Interviewer: The target is a CSD domain-containing protein from Nocardia: MKTGIVAWYDVKLGYGFIARGAGEKDLFVHFSGLADRDARIPVAGDAVVFDIEVGLRGPKAVNARILAGPGGEPQPAAVPERR

The starting nanobody, numbered sequentially, is: QVQLQESGGGLVQAGGSLRLSCAASGTTVSSNIFGWYRQAPGKERELVAGIIRRGVRFYADSVKGRFTISRDNAKNTVYLQMNSLKPEDTAVYYCAVFPRDPNNPNRLIRYWGQGTQVTVSS

Computed backbone of the complex, before any changes:
């Protein structure tokens, strides 16, 4: 389980890249690698948690989830009701 | 043109505290995303704290409750206050800044400092 900051994600292209550390290339993430169908699409500056899978075209992020709250714990779909 | 200089590392006993500083030039700390990363010998570099999208402060579980990220806009500096230090916190600590690409504002550019060593003895 790794953590990084989304460098960019393009909704039209369906993919983007995660910045994970110095001296390493940014990590590719495809829409199919996003863990939660109900989660919002990542945008630049989001913190994400993910696993790395090595495919035919090199490493990619899989099971990627946006870290929604302080302290980095993902908050699945339970959003407080607005007033 | 963007430069980051970390300072404040050193040798400290377990249970002690250190404050790391990251002085920025060529960019401002008030409007950017920042991350503190660390790399222990034989391990991958990991994100431990950040000021992320919308100004939210992020902490990895391994440091939550012990580390605090902050910034001082007047000094153009970002800090990492590290309390209750443990030997497993021993690493080179790097600050990173992620300004927006002026040619593609939906994308971030990444700049790194040179790192500062933190060593926590038992």
């Amino acid at each position: 389980m790794k953590t990084g900051i989304v460098a960019w994600y393009d909704v039209k292209l369906g993919y983007g890249f995660i910045a994970r550390g110095a001296g390493e290339k940014d990590l590719f993430v495809h829409f199919s690698g996003l863990a939660d169908r109900d989660a919002r699409i990542p945008v630049a500056g989001d913190a994400v948690v993910f696993d790395i899978e090595v495919g035919l075209r090199g490493p990619k992020a899989v099971n990627a989830r946006i870290l929604a709250g302080p302290g980095g714990e993902p908050q699945p779909a339970a959003v407080p009701e607005r007033r | 043109q963007v430069q980051l200089q970390e300072s404040g590392g050193g040798l400290v006993q377990a249970g002690g505290s250190l404050r790391l500083s990251c002085a920025a030039s060529g960019t401002t700390v008030s409007s950017n995303i920042f991350g503190w990363y660390r790399q222990a010998p034989g391990k991958e570099r990991e994100l431990v704290a950040g000021i992320i999208r919308r100004g939210v402060r992020f902490y990895a579980d391994s440091v939550k409750g012990r580390f605090t990220i902050s910034r001082d806009n007047a000094k153009n500096t970002v800090y990492l206050q590290m309390n209750s230090l443990k030997p497993e916190d021993t690493a080179v600590y790097y600050c990173a800044v992620f300004p927006r690409d002026p040619n593609n504002p939906n994308r971030l550019i990444r700049y790194w400092g040179q790192g500062t060593q933190v060593t926590v003895s038992s």

Designer: All structures and effects here are model predictions, untested by experiment.

Interviewer: Is R100H/L108F predicted to bind more strongly or weakly than the starting template?

Designer: Far more weakly. In CDR3, L108 makes a backbone hydrogen bond with target A7 and rests against A44, which R100 grazes. The variant has no reliable placement. A bulky ring might disturb that backbone pairing, but either substitution could be responsible.

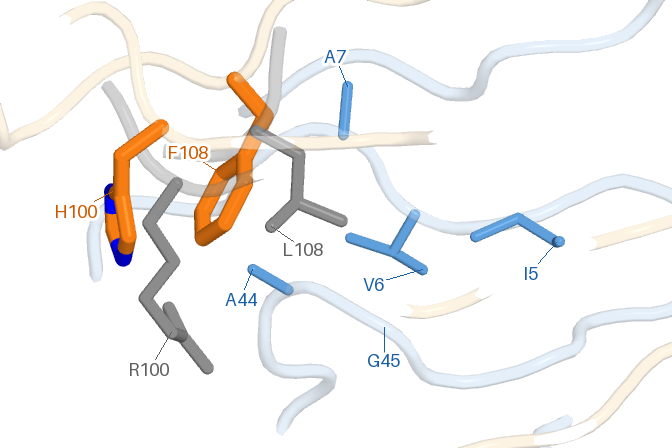
L108F/R100H is overlaid on the earlier pose near target A7 and A44, with old side chains gray, new ones orange and target residues blue. Only one of the repeated predictions is pictured each time, with dashes for its possible hydrogen bonds; the text goes by what most predictions agree on, which may be fewer bonds.

Interviewer: Would R107M/L108G be expected to mature affinity?

Designer: No, predicted affinity erodes sharply. CDR3's R107 lies against target W8, an arrangement that suits arginine's flat, charged tip. Methionine lacks that tip, while glycine removes the leucine side chain and may loosen the backbone. No dependable pose emerges.

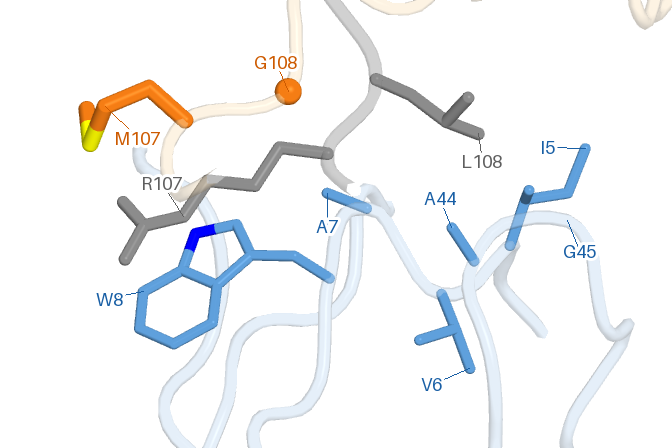
L108G/R107M is overlaid on the earlier pose beside target A7, W8 and A44.

Interviewer: Is R53I/Y59L tolerated without loss of predicted affinity?

Designer: No, affinity is lost. In CDR2, R53 forms a salt bridge with target D46 and a backbone hydrogen bond with G45, though it sits near the like-charged R40. Isoleucine cannot keep the salt bridge. Binder Y59 has no steady contact to lose, and the variant's placement is uncertain.

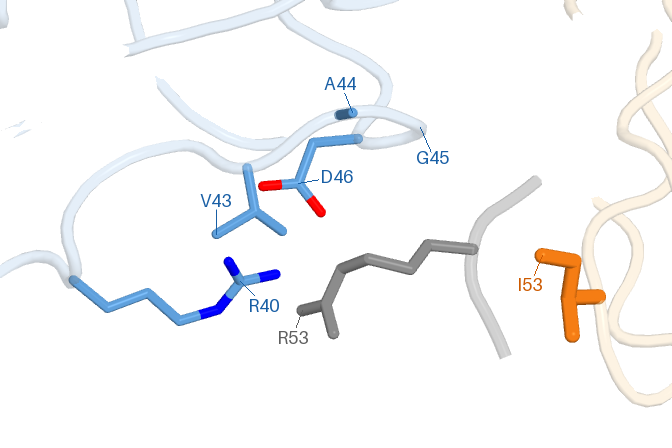
R53I is overlaid on the earlier pose near target R40, G45 and D46.

Interviewer: Does R53H/R100N enhance modelled binding?

Designer: No, it diminishes it. Histidine is shorter than arginine and mostly neutral, so it may serve target D46 poorly, while asparagine shortens the side chain near A44. Without a trustworthy pose, that remains inference.

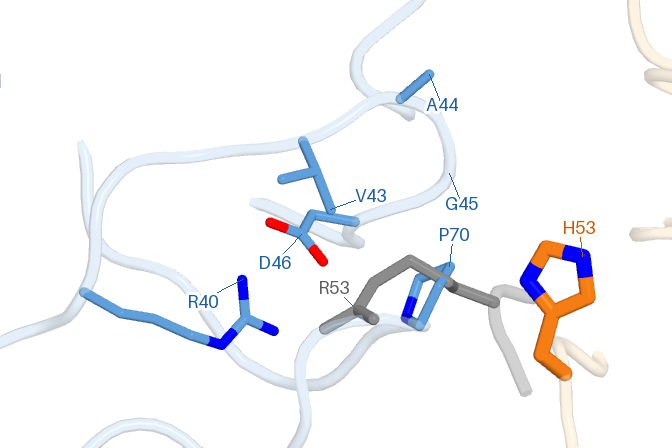
R53H is shown near target R40, G45 and D46.

Interviewer: Assess whether F98L/R107Q damages predicted binding.

Designer: It does, badly. CDR3's F98 covers target I5, and R107 meets W8. Leucine offers less hydrophobic surface and glutamine lacks the charge, so both contacts could suffer. The variant finds no convincing position.

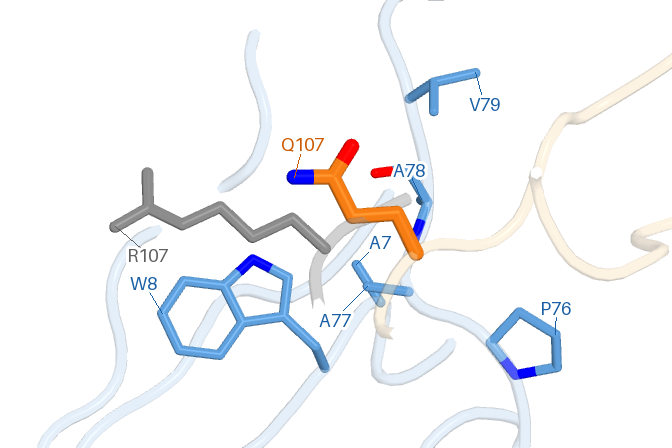
R107Q is shown beside target A7 and W8.

Interviewer: Is I52L/R54G a stronger or weaker binder in the model?

Designer: Stronger, so it becomes the template. In CDR2, I52 touches target A47, whereas leucine reaches A68. R54 has no steady partner, and glycine brushes G71. The salt bridge to target K2 also passes from framework E44 to E46. Leucine's shape and glycine's flexibility may help the loop settle, but I cannot separate their contributions.

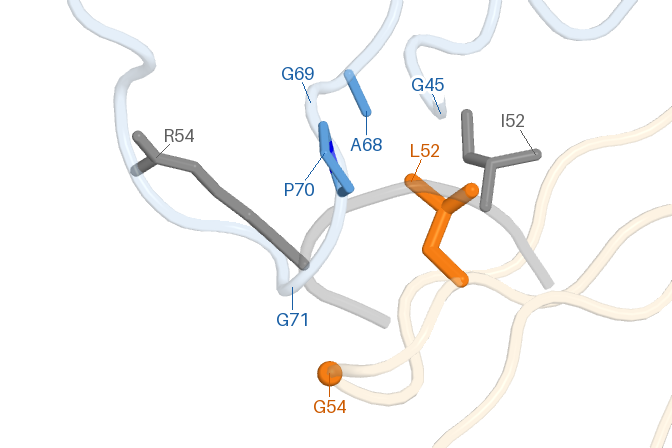
I52L/R54G is shown near target A68 and G71, with the old binder overlaid on the new pose.

Interviewer: Would L52F/R107Q count as affinity-maturing in the predictions?

Designer: No, affinity falls steeply. Phenylalanine may be too large for leucine's place against target A68, and glutamine again replaces the arginine beside W8. With no credible pose, both remain suspects.

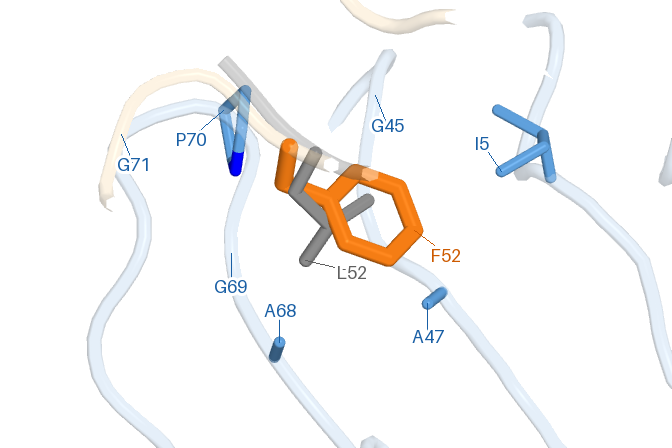
L52F is shown near target A47 and A68.

Interviewer: Is F58M/Y59R expected to be tolerated?

Designer: No, much of the predicted affinity is lost. Methionine keeps this CDR2 position's contacts with target T3, I5 and A47, and residue 59 still grazes T3. Elsewhere, framework Y37 loses its hydrogen bond to target A19's backbone, and L108 loses its packing against A7. The local contacts don't explain the drop.

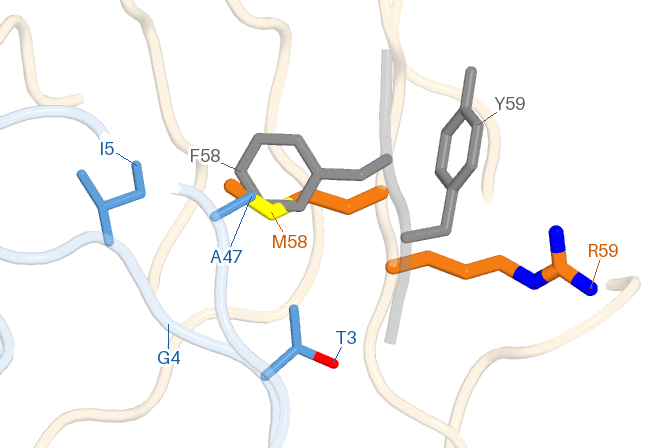
F58M/Y59R is shown beside target T3, I5 and A47.

Interviewer: Is predicted binding enhanced by G54H/L108G?

Designer: No, it is greatly diminished. Histidine adds bulk where glycine skims target G71, and losing L108's side chain removes nonpolar cover from A7 and A44. The pose is unresolved. Every variant replacing L108 so far fares badly, though always with a second substitution.

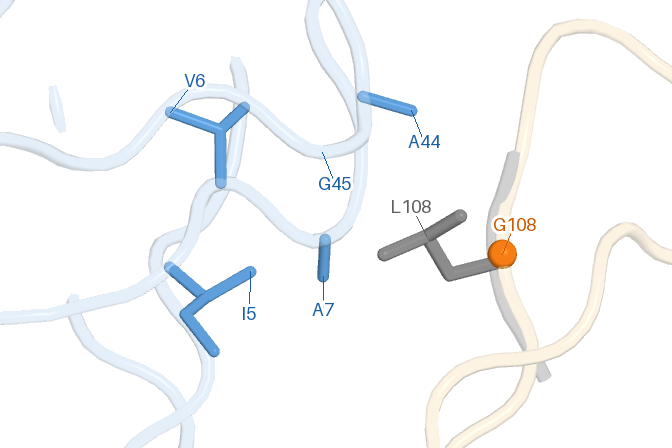
L108G is overlaid on the earlier pose near target A7 and A44.

Interviewer: Assess whether F58S/R100H harms modelled binding.

Designer: It does, severely. F58 covers target T3, I5 and A47, a largely nonpolar strand surface that small, polar serine would probably leave exposed. Histidine also replaces the arginine near target A44, and no reliable pose results.

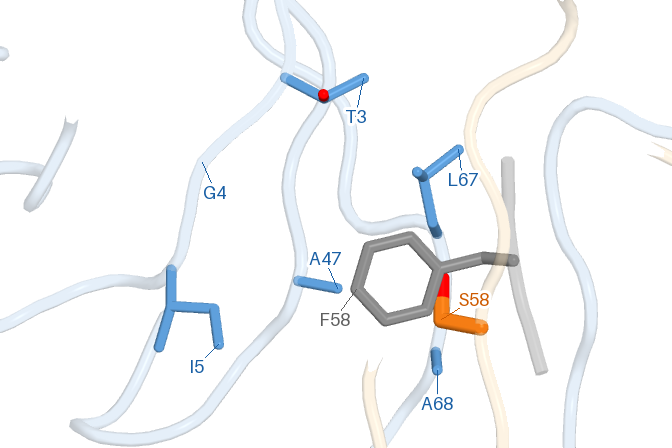
F58S is shown near target T3, I5 and A47.

Interviewer: Is I33T/N106K predicted to be stronger or weaker than the template?

Designer: Much weaker. In CDR1, isoleucine contacts target G45, while threonine meets I5 instead. At CDR3 position 106, lysine only grazes target A7, W8 and A44, as asparagine does. Despite some new packing, binder Y37's hydrogen bond, E46's salt bridge and L47's contact with I5 disappear. A hydroxyl may suit this nonpolar patch poorly.

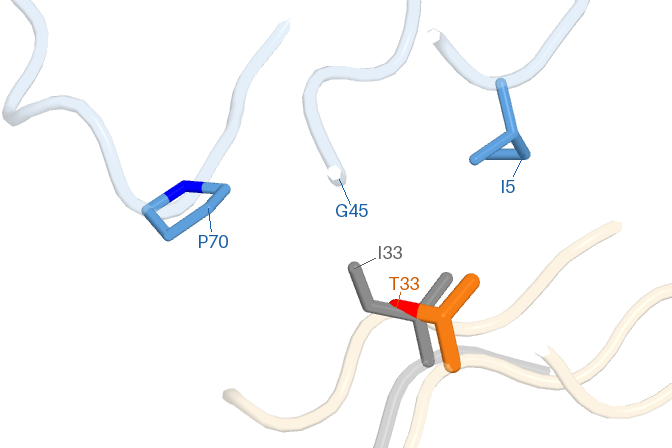
I33T is shown beside target I5 and G45.

Interviewer: Would L52I/V56T be expected to mature affinity?

Designer: No, predicted affinity erodes heavily. Isoleucine keeps target A68 and adds G69, while threonine at CDR2 position 56 brushes more of the target's tail than valine does. However, binder E46 loses its salt bridge with K2. Touching more residues need not mean fitting better.

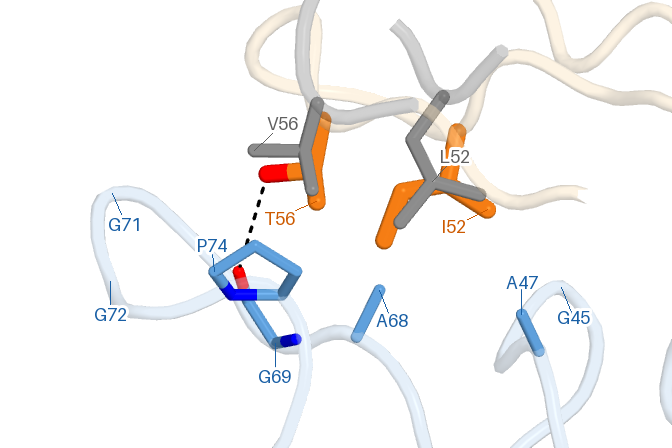
L52I/V56T is shown near target A68, G69 and G72.

Interviewer: Is L52I/N106R tolerated, according to the model?

Designer: No, affinity is lost. Isoleucine touches target A47 as well as A68, and arginine keeps asparagine's glancing contacts. The pose shifts, bringing binder R53 near target R40's like charge and breaking Y37's hydrogen bond and E46's salt bridge. Both returns to isoleucine lose that bridge, hinting that leucine seats the binder better.

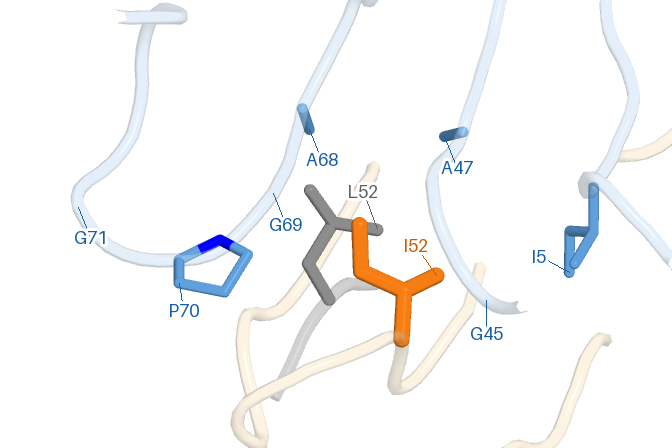
L52I is shown beside target A47 and A68.

Interviewer: Does L52P/R110Y enhance predicted binding?

Designer: No, it is strongly diminished. Proline trades target A68 for G72 and may constrain CDR2. In CDR3, tyrosine meets target A19 but reduces R110's salt bridge with D26 to a hydrogen bond. Framework R45 gains a hydrogen bond to target A22, yet E46's bridge to K2 goes too. Losing two charge pairs plausibly outweighs the gains.

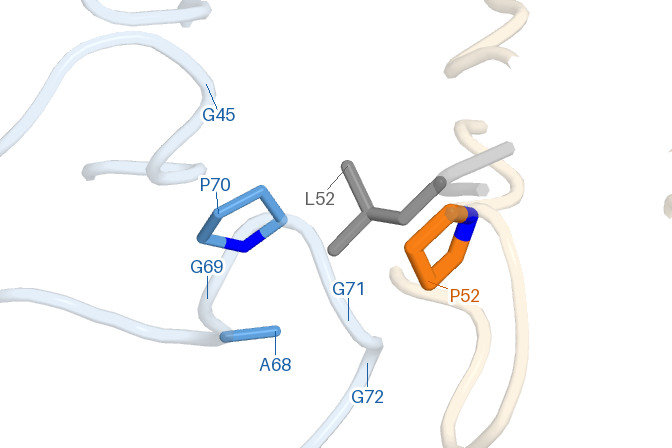
L52P is shown near target A68 and G72.

Interviewer: Assess whether R53N/F58V damages predicted binding.

Designer: It doesn't; binding improves, and this becomes the template. R53 by now only skims target P70 and G71, so asparagine, with no steady contact, sacrifices little. Valine gives up target T3 and I5, keeps A47 and gains L67, while binder R100 gains a hydrogen bond to A44's backbone. A compact hydrophobic side chain may fit this strand surface well, though the credit could belong to either substitution.

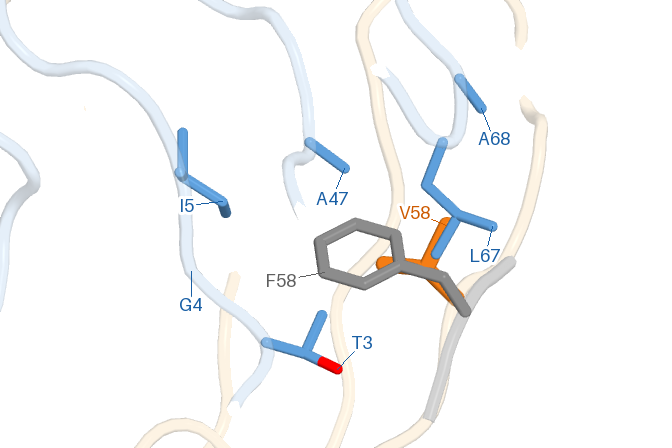
F58V is shown near target A47 and L67.

Interviewer: Is I33M/P105R a stronger or weaker binder in the predictions?

Designer: Far weaker. Methionine retains isoleucine's contacts with target I5 and G45, and CDR3 position 105 has no steady partner either way. Binder E44 gains a salt bridge with target R20, but F98 loses I5 and A19. A longer residue 33 might displace F98, or removing proline might loosen CDR3.

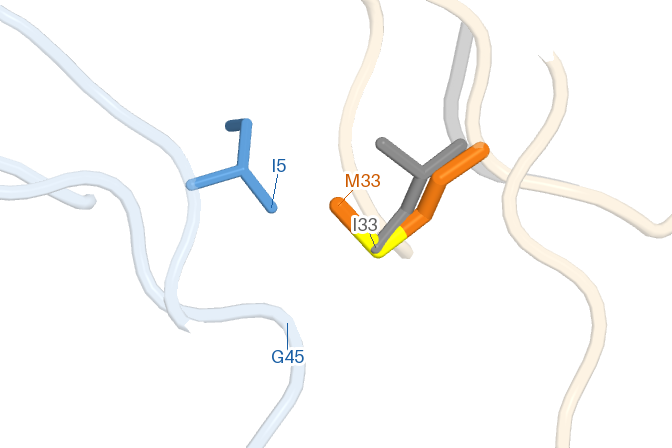
I33M is shown beside target I5 and G45.

Interviewer: Which design is best overall?

Designer: The one carrying I52L/R53N/R54G/F58V. It is predicted to bind far better than the start, with moderate confidence in its interface. Its sequence is: QVQLQESGGGLVQAGGSLRLSCAASGTTVSSNIFGWYRQAPGKERELVAGILNGGVRVYADSVKGRFTISRDNAKNTVYLQMNSLKPEDTAVYYCAVFPRDPNNPNRLIRYWGQGTQVTVSS

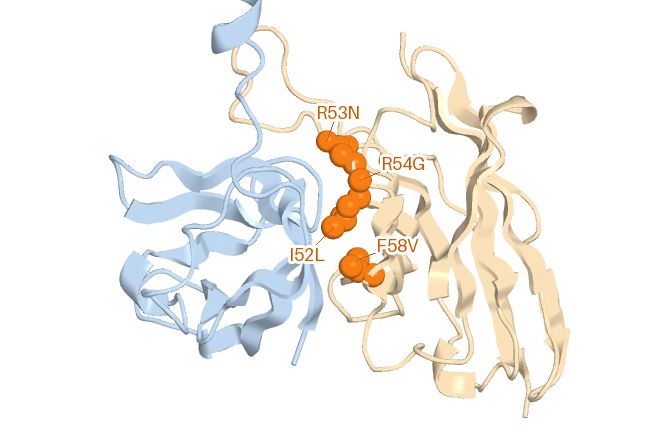
The final complex shows the target in pale blue, the binder in pale orange and the side chains changed from the start as orange spheres.

Interviewer: What does this target want from a binder?

Designer: The predictions favor hydrophobic cover on its strands: binder I33, L47 and F98 around target I5, and L52 and V58 around A47, L67 and A68. They favor keeping CDR3's R107 against W8, L108's backbone bond with A7 and R100's hydrogen bond to A44. Binder E46 and R110 supply opposite charges for target K2 and D26. Positions 53 and 54 can be small and neutral.

Variants fare poorly with polar residues at 33 or 58, methionine at either, isoleucine, phenylalanine or proline in place of L52, or replacements at 107, 108 or 110. Because every substitution comes paired with another, these preferences remain inferences.